The starting design was a 73-residue minibinder that laid two helices across the strands and loops of its target, a bacterial DUF1214 domain-containing protein.

Target sequence: MKKINTDEISSGEMFGARDFLRDNYLYRYAGAKLGLYGNSRQDALYFGYFVDANHQPLDASKSNYELHFPKGDLPPTKAFWSLTMYDGKTQLLVANPLKRYLLNSTMLKSYKYGPDGSLTLSISHDNPGPAKQPNWLPAPDGPFYCVFRVYLPGDTVLSGTWKKPQLQPSPTSARATTN

Starting binder sequence: MELSEKELIEQAKITRELMEQLSDQYKRYVKENGMSKEDAKLIGKYFMPEIPANLGNLELIRRRLEKVRRKAQ

Predicted structure:
């Protein structure tokens, strides 16, 4: 039996990682009770983003972040993946100017790709500019976490050979100056 | 952090807005990719509206609303 990838749980506990996992388990129970998701974990795997690549708490008031997938390194799936933004304080969706609460694989034709075919997603409170806006997942002005979901995952996701990329703090410093 | 009743109701609207967006995305995705009837049903079961995530969020909002309403009595 393969574990859901929560390698970062010890650092993530600071931002409600344990509460999220419990509520997600409760949701699966509610789904089974409604007859919607009584399936095995081969139907879906979830990966939490609770810390950055340096194991620091995620806080979009202090930093911008990127999630980078080299060409060909998106998780294999017979269905789709999604990356959903949650407010770290409320654990609810984040209101934003685009009404964009997640990025998913149905948007693959809309993303902007690097010259090498890579996909970089921007995770920030402020709009990263027109060139990056198609790849932007708006974050709150404060703590946040993300959940990456892979539905009908392929073999390398199920076996754990595929590893989720880490959230990297932006090479540029914290957000632009405020007034 | 404590949200007011009005803020919690707004959060429920946002959650349903996401579910509606996912429904529209699913319909377009199936149409554009020419999926078999069987594959479309299977993907629809899990994709639209990402039922585990959105039902979980609505349940959290419901519990918080109950707490806020009890405190107001």
């Amino acid at each position: 039996m393969k574990k859901i990838n929560t390698d970062e749980i010890s650092s993530g506990e600071m931002f409600g990682a344990r509460d999220f996992l419990r509520d997600n388990y409760l949701y699966r129970y509610a789904g089974a009770k409604l007859g919607l998701y009584g399936n095995s974990r081969q139907d879906a795997l979830y990966f939490g983003y609770f810390v950055d690549a340096n194991h620091q708490p995620l806080d979009a008031s202090k930093s911008n972040y990127e999630l980078h997938f080299p060409k060909g390194d998106l998780p294999p799936t017979k269905a789709f993946w999604s990356l959903t933004m949650y407010d770290g304080k409320t654990q609810l969706l984040v209101a934003n100017p685009l009404k964009r609460y997640l990025l998913n694989s149905t948007m693959l034709k809309s993303y902007k790709y690097g010259p090498d075919g890579s996909l970089t997603l921007s995770i920030s409170h402020d709009n990263p500019g027109p060139a990056k806006q198609p790849n932007w997942l708006p974050a709150p002005d404060g703590p946040f976490y993300c959940v990456f979901r892979v539905y009908l995952p392929g073999d390398t996701v199920l076996s754990g050979t595929w590893k989720k990329p880490q959230l990297q703090p932006s090479p540029t410093s914290a957000r632009a100056t405020t007034n | 952090m404590e949200l007011s009743e009005k803020e919690l109701i707004e959060q429920a609207k946002i959650t349903r807005e996401l579910m509606e967006q996912l429904s529209d995305q699913y319909k377009r995705y199936v149409k554009e990719n020419g999926m078999s009837k069987e594959d479309a049903k299977l993907i629809g079961k899990y994709f639209m509206p990402e039922i585990p995530a959105n039902l979980g969020n609505l349940e959290l909002i419901r519990r918080r609303l109950e707490k806020v309403r009890r405190k107001a009595q």

On the binder's first helix, Q11, I14, E17 and L18 lined the target stretch from L92 to L102. On the second, Y46, F47 and E50 gathered around target F80 and Y151. All structures and binding changes here were predicted by computation rather than observed.

The first step combined E17D, F47Y and I61H. Binder E17 had formed a salt bridge with target K99, F47 had rested against target F80 and T106, and I61 against target L92. The variant ranked about level with the start and was set aside. D17 and Y47 made only faint contact, while H61 hydrogen-bonded to the backbone of target T90, so gains may have offset losses.

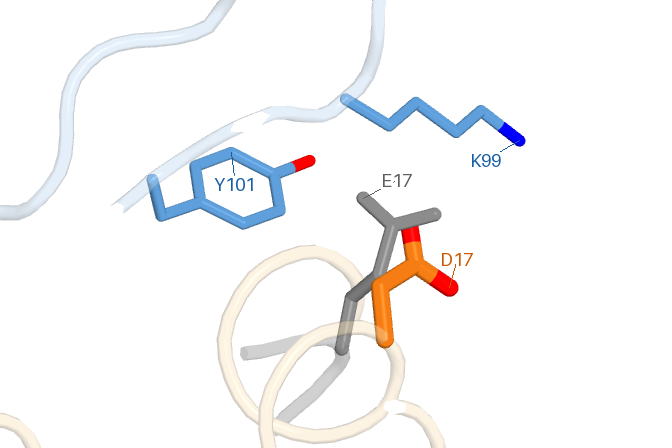
E17D beside target K99 and Y101, with the old binder overlaid on the new pose, the old side chain gray, the new one orange and target residues blue. Throughout, dashed lines are the polar contacts of just the one model drawn; the description keeps to bonds found in a majority of the models.

Next came N57Q, where the second helix had only grazed target Y86. It outperformed the start in silico and became the best design so far. Longer by one methylene, glutamine lay against target Y86 and L92 and hydrogen-bonded to the target backbone at Q91 and L93. That extra reach probably explained the gain.

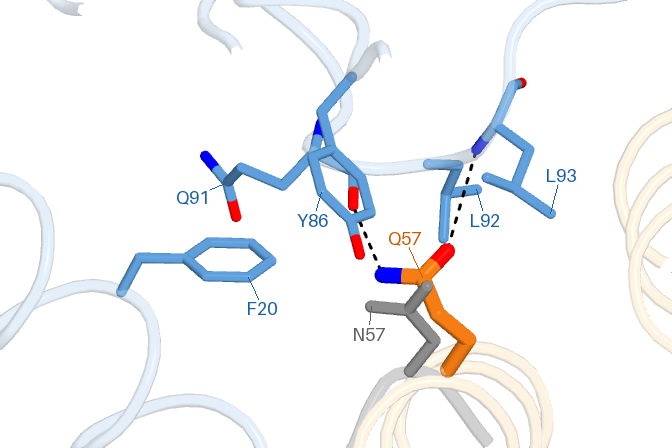
N57Q among target F20, Y86, Q91, L92 and L93.

L55F enlarged a second-helix leucine that touched target Y29. The ranking hardly moved, and leucine stayed. Phenylalanine found no lasting partner, suggesting that the original contact mattered little.

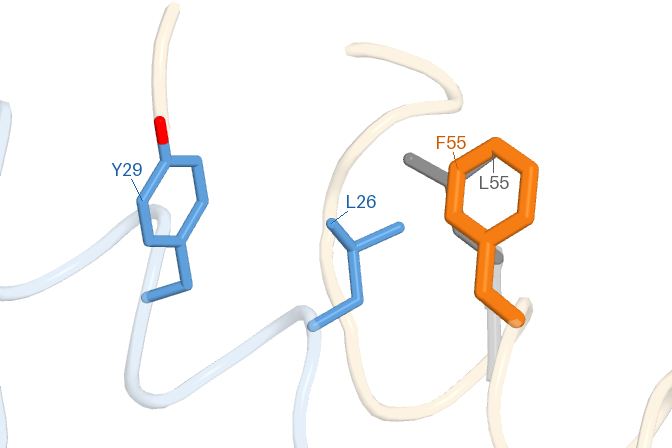
L55F near target L26 and Y29.

Step four brought Q11F, M35Y and E59M. Binder Q11 had hydrogen-bonded to the backbone of target L93, loop residue M35 had brushed target K78, and E59 had met target Y25. This design ranked far worse and was dropped. F11 still touched target L92 but could not make the hydrogen bond, and neither Y35 nor M59 held a contact. The lost bond was a plausible cause, though no edit was isolated.

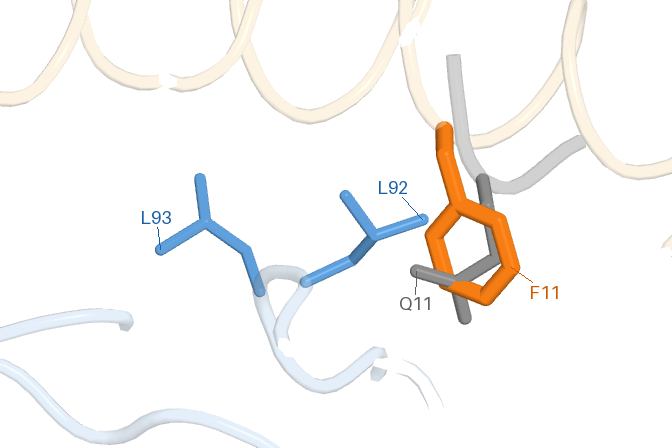
Q11F beside target L92 and L93.

I14L, I43T and K45A followed. Binder I14 had nestled among target L93, A95 and Y101, I43 had touched target A79 and L152, and K45 had skimmed target L34. The combination underperformed the best design so far in silico. L14 and A45 kept the same neighbors, but T43 lost its hold, perhaps because a smaller, polar side chain suited that nonpolar patch poorly.

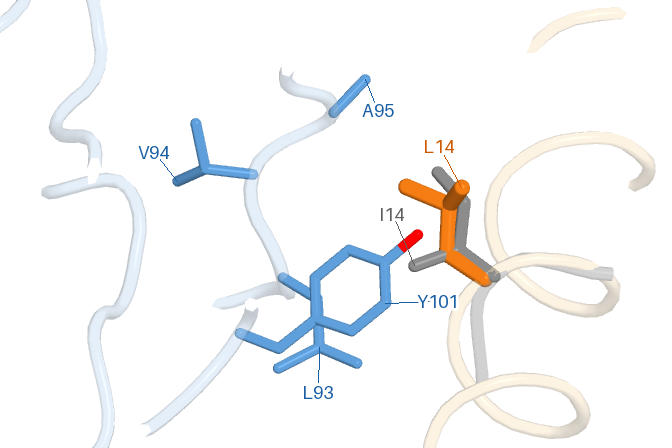
I14L with target L93, V94, A95 and Y101, the old binder overlaid on the new pose.

L18Y changed a first-helix leucine seated against target L93, Y101 and L102. The result ranked far worse. Tyrosine kept those partners and added a hydrogen bond to target T84, so the contacts alone did not explain the drop. The pose shifted, and the ring may have been too bulky for the site.

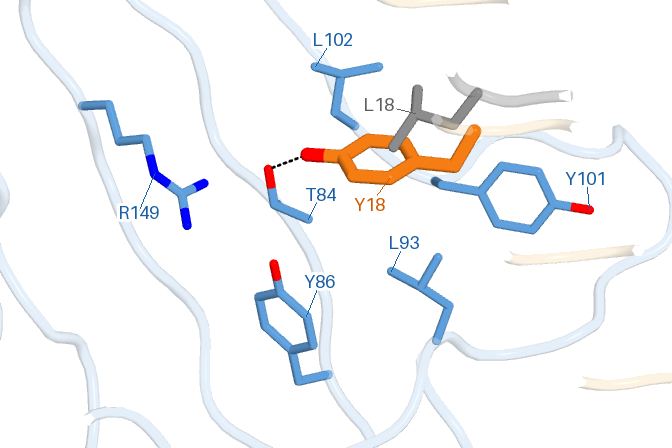
L18Y among target T84, L93, Y101 and L102.

Step seven made I43M, P52N and L60I along the second helix. Binder I43 had contacted target A79 and L152, P52 had just reached target L26, and L60 had leaned on target L92. The trio ranked better, and all three were carried forward. M43 touched target A79 and F80, N52 had no stable partner, and I60 eased away from target L92. Binder Y46 gained a hydrogen bond to target D43 and contact with target A79 and L152, so the benefit may have come from reseating the helix.

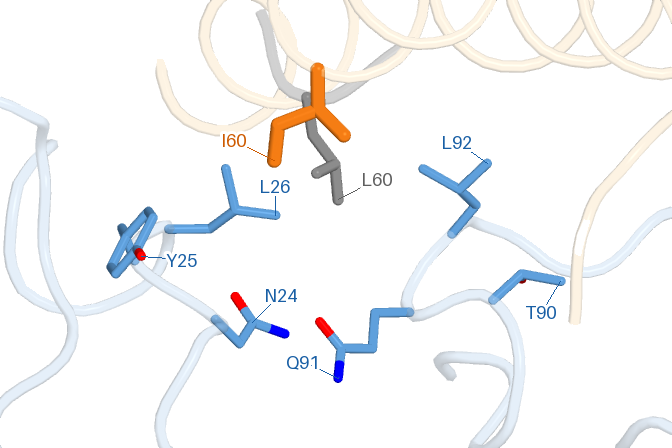
L60I near target L26, T90, Q91 and L92.

F47V then replaced the binder ring lying against target F80 and T106. In silico, it underperformed the new best design by a wide margin. Valine reached only target F80, and binder M43 and Y46 each lost a contact. A small, branched side chain probably could not fill the space the ring had occupied.

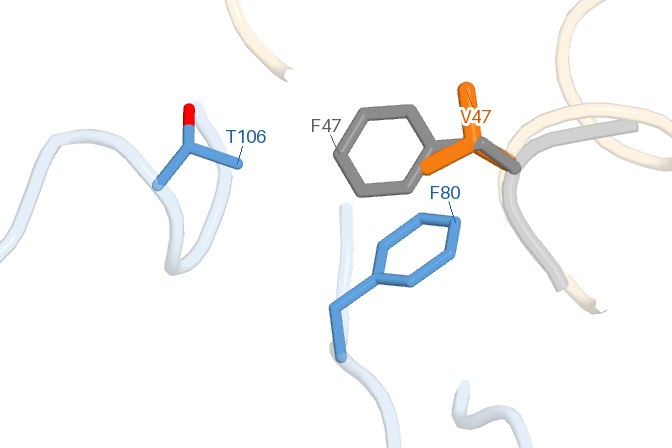
F47V beside target F80 and T106.

Step nine joined L22D, K45R and G56A. Binder L22 had lightly touched target L102 and N104, while K45 and G56 had no regular partners. The design ranked far worse. D22 grazed target L102, R45 stayed free, A56 brushed target A30, and binder E50 lost its salt bridge to target R149. A charge beside a leucine or crowding by the new methyl group could have been costly, but the causes could not be separated.

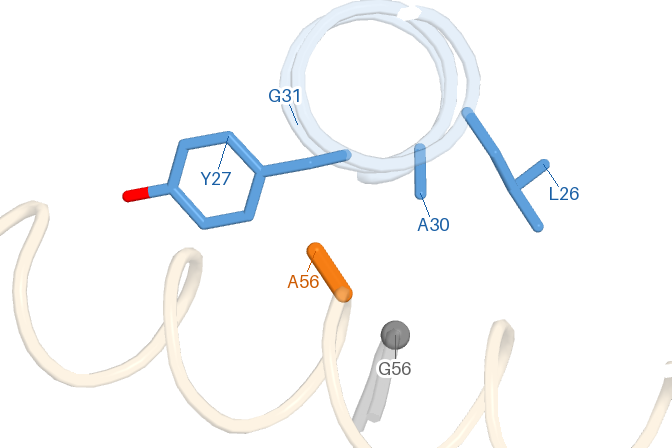
G56A near target L26, Y27, A30 and G31.

M43I, P49A and A53I came next. Binder M43 had met target A79 and F80, P49 had met target L34 and Y151, and A53 had scarcely reached target L26 and R149. This set outperformed the best design so far in silico and replaced it. The restored I43 kept target A79, A49 made little contact, and I53 settled against target R149, while binder E50 lost its salt bridge. Added packing and the removal of a proline from the helix may both have helped.

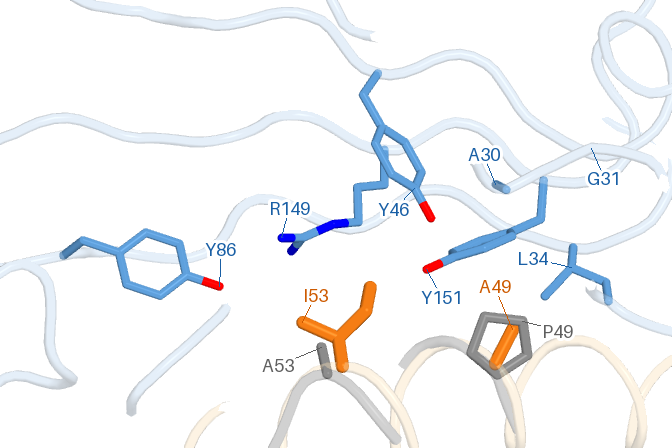
A53I and P49A with target L34, Y86, R149 and Y151.

Step eleven tried L22I, Y46H and Q57R. Binder L22 had skimmed target L102 and N104, Y46 had hydrogen-bonded to target D43 amid broad packing, and Q57 to the backbone of target Q91. The ranking was essentially unchanged, and nothing was kept. I22 met target L102 more fully, H46 lost target D43, and R57 added hydrogen bonds to target Y86 and Y145. Arginine also sat near the positive target R149, which possibly offset those gains.

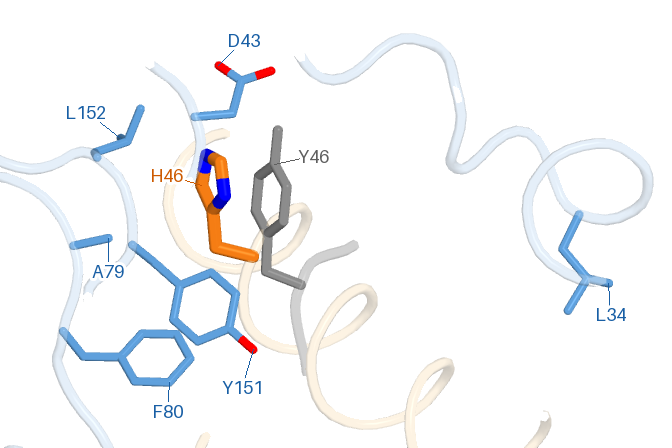
Y46H among target D43, A79, F80, Y151 and L152.

I14S, L42K and E50K were made together. Binder I14 had sat against target L93, A95 and Y101, L42 against target L152, and E50 had hydrogen-bonded to target S82 and Y151. The variant underperformed heavily in silico. S14 retained only target Y101, K42 still met target L152, and K50 brought a positive charge close to target R149. Repulsion and lost nonpolar contact were both likely contributors.

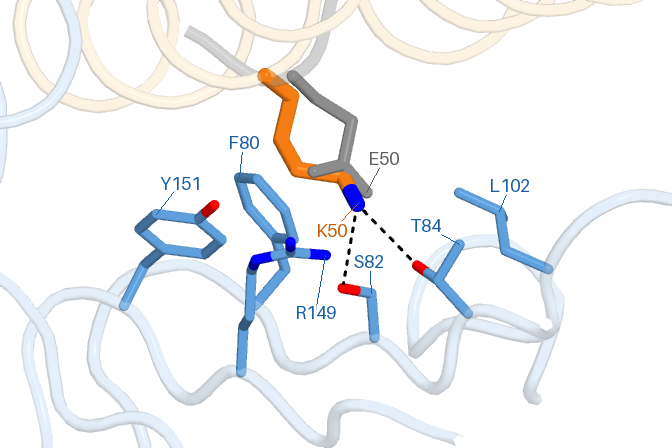
E50K beside target F80, S82, R149 and Y151.

Step thirteen introduced Q11K, E20Q and L42E. Binder Q11 had engaged target L92 and the backbone of target L93, E20 had been free, and L42 had touched target L152. The design ranked about the same and was not adopted. K11 preserved the backbone hydrogen bond and E42 the contact with target L152, which probably explained the tolerance.

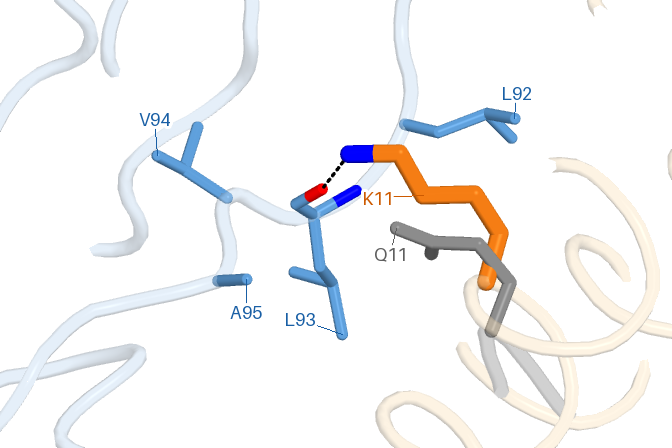
Q11K beside target L92, L93, V94 and A95.

Then came L3Y, F47L and R64N. Binder loop residue L3 had rested on target T90, F47 on target F80 and T106, and R64 by now had no persistent contact. These edits ranked worse. Y3 gained a hydrogen bond to the backbone of target T90 and N64 grazed target L26, but L47 lost target T106, and binder Q57 lost its backbone bond. Given the valine result, removing the ring at position 47 was a reasonable suspect.

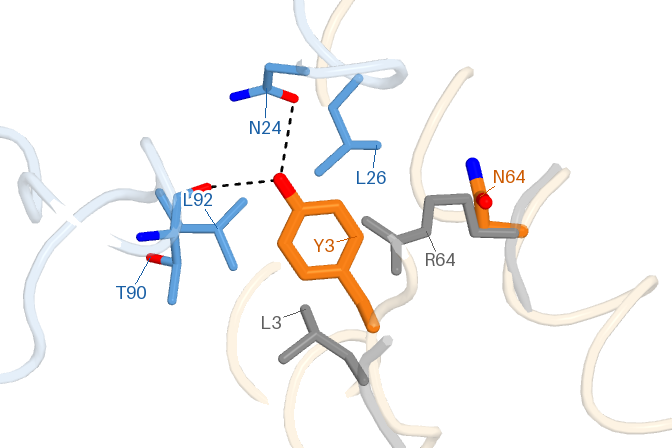
L3Y and R64N near target N24, L26, T90 and L92, the old binder overlaid on the new pose.

I14M, E17Q and Y29F all altered the first helix. Binder I14 had contacted target L93, A95 and Y101, E17 target K99 and Y101, and Y29 target T106. The result was roughly a tie, leaving the best design so far in place. The new residues kept those neighbors and gave up only the salt bridge to target K99, which therefore seemed dispensable.

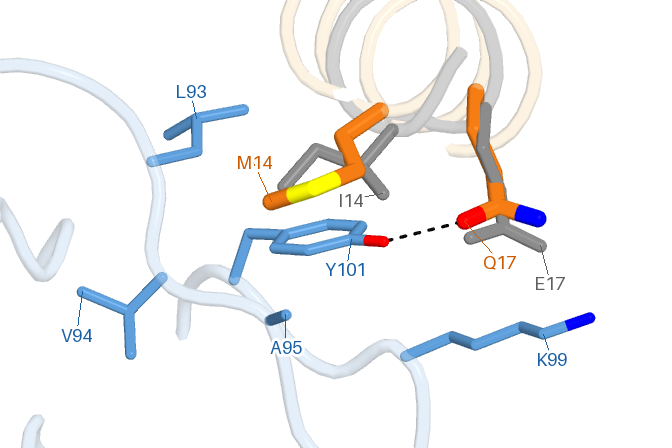
I14M and E17Q with target L93, A95, K99 and Y101.

Y46F removed the binder hydroxyl that hydrogen-bonded to target D43. It ranked neither clearly better nor worse, and tyrosine remained. The ring still lay among target D43, F80, Y151 and L152, implying that packing mattered more here than the bond.

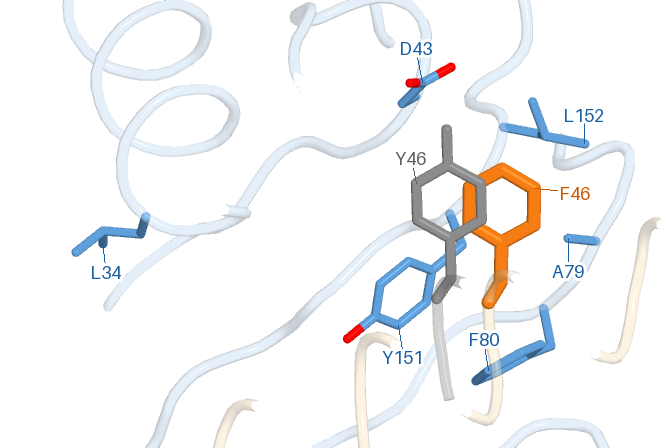
Y46F among target D43, A79, F80, Y151 and L152.

Step seventeen combined Q11K, E17D and L18A. Binder Q11 had bonded to the backbone of target L93, E17 had paired with target K99, and L18 had touched target L93, Y101 and L102. The ranking held about steady, so the edits were left behind. K11 kept its bond, D17 and A18 touched only target Y101, and binder E50 regained its salt bridge to target R149. Position 18 apparently tolerated shrinking better than growing, though compensation was possible.

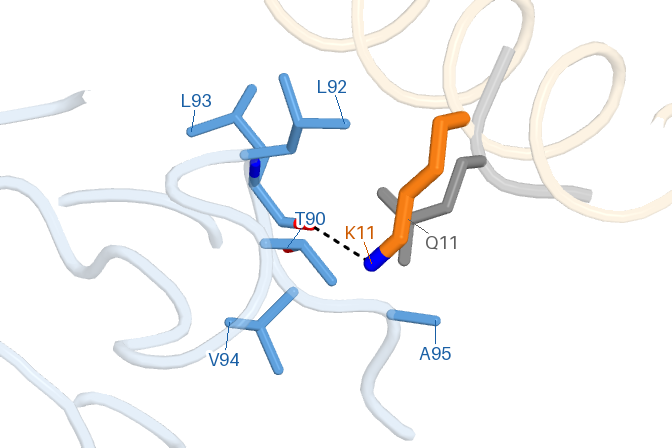
Q11K near target T90, L92, L93 and A95.

Y46P, A49V and E50Q changed the second helix. Binder Y46 had spanned target D43, A79, F80, Y151 and L152, A49 had brushed target Y151, and E50 had bonded to target S82 and Y151. The variant ranked on a par with the best design so far and was not kept. P46 lost only target D43, V49 met target L34 and Y151, and Q50 kept both hydrogen bonds. Those contacts may have made up for placing a proline in a helix.

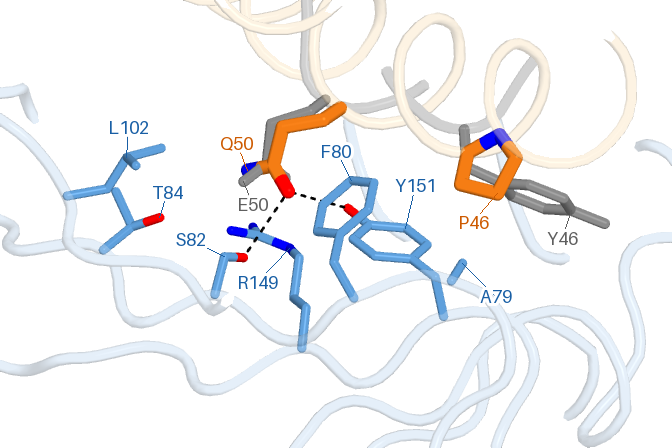
Y46P and E50Q with target A79, F80, S82, R149 and Y151.

The overall best was the design from step ten, carrying P49A, P52N, A53I, N57Q and L60I. It ranked far better than the start, and its interface was predicted with confidence.

Final binder sequence: MELSEKELIEQAKITRELMEQLSDQYKRYVKENGMSKEDAKLIGKYFMAEININLGQLEIIRRRLEKVRRKAQ

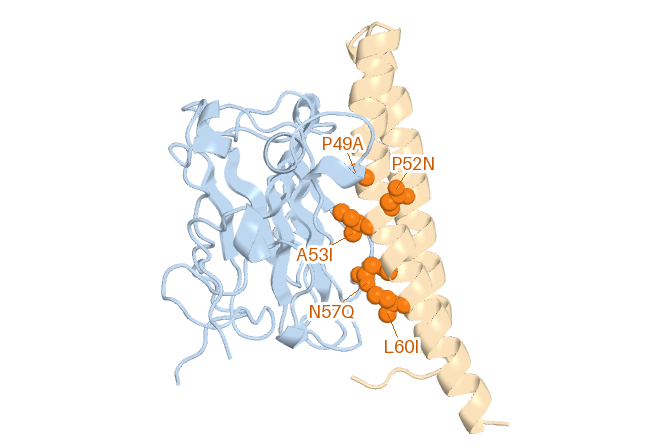
The whole final complex, with the target pale blue, the binder pale orange and side chains that differ from the start as orange spheres.

On the binder's second helix, the predictions favored an aromatic ring at 47 beside target F80, broad packing at 46, and glutamate or glutamine at 50 to hydrogen-bond with target S82 and Y151. Glutamine at 57, long enough to reach the target backbone, was the only improvement isolated by a single edit. Isoleucine at 53 and replacement of the prolines at 49 and 52 were favored only as parts of groups. On the first helix, the predictions leaned toward a hydrogen-bond donor at 11 for the backbone of target L93, a sizeable nonpolar residue at 14, and leucine or something smaller at 18. Salt bridges appeared optional. The clearest things to avoid were tyrosine at 18 and valine at 47. With less certainty, the predictions also disfavored phenylalanine at 11, small polar residues at 14 and 43, and a positive charge at 50 beside target R149.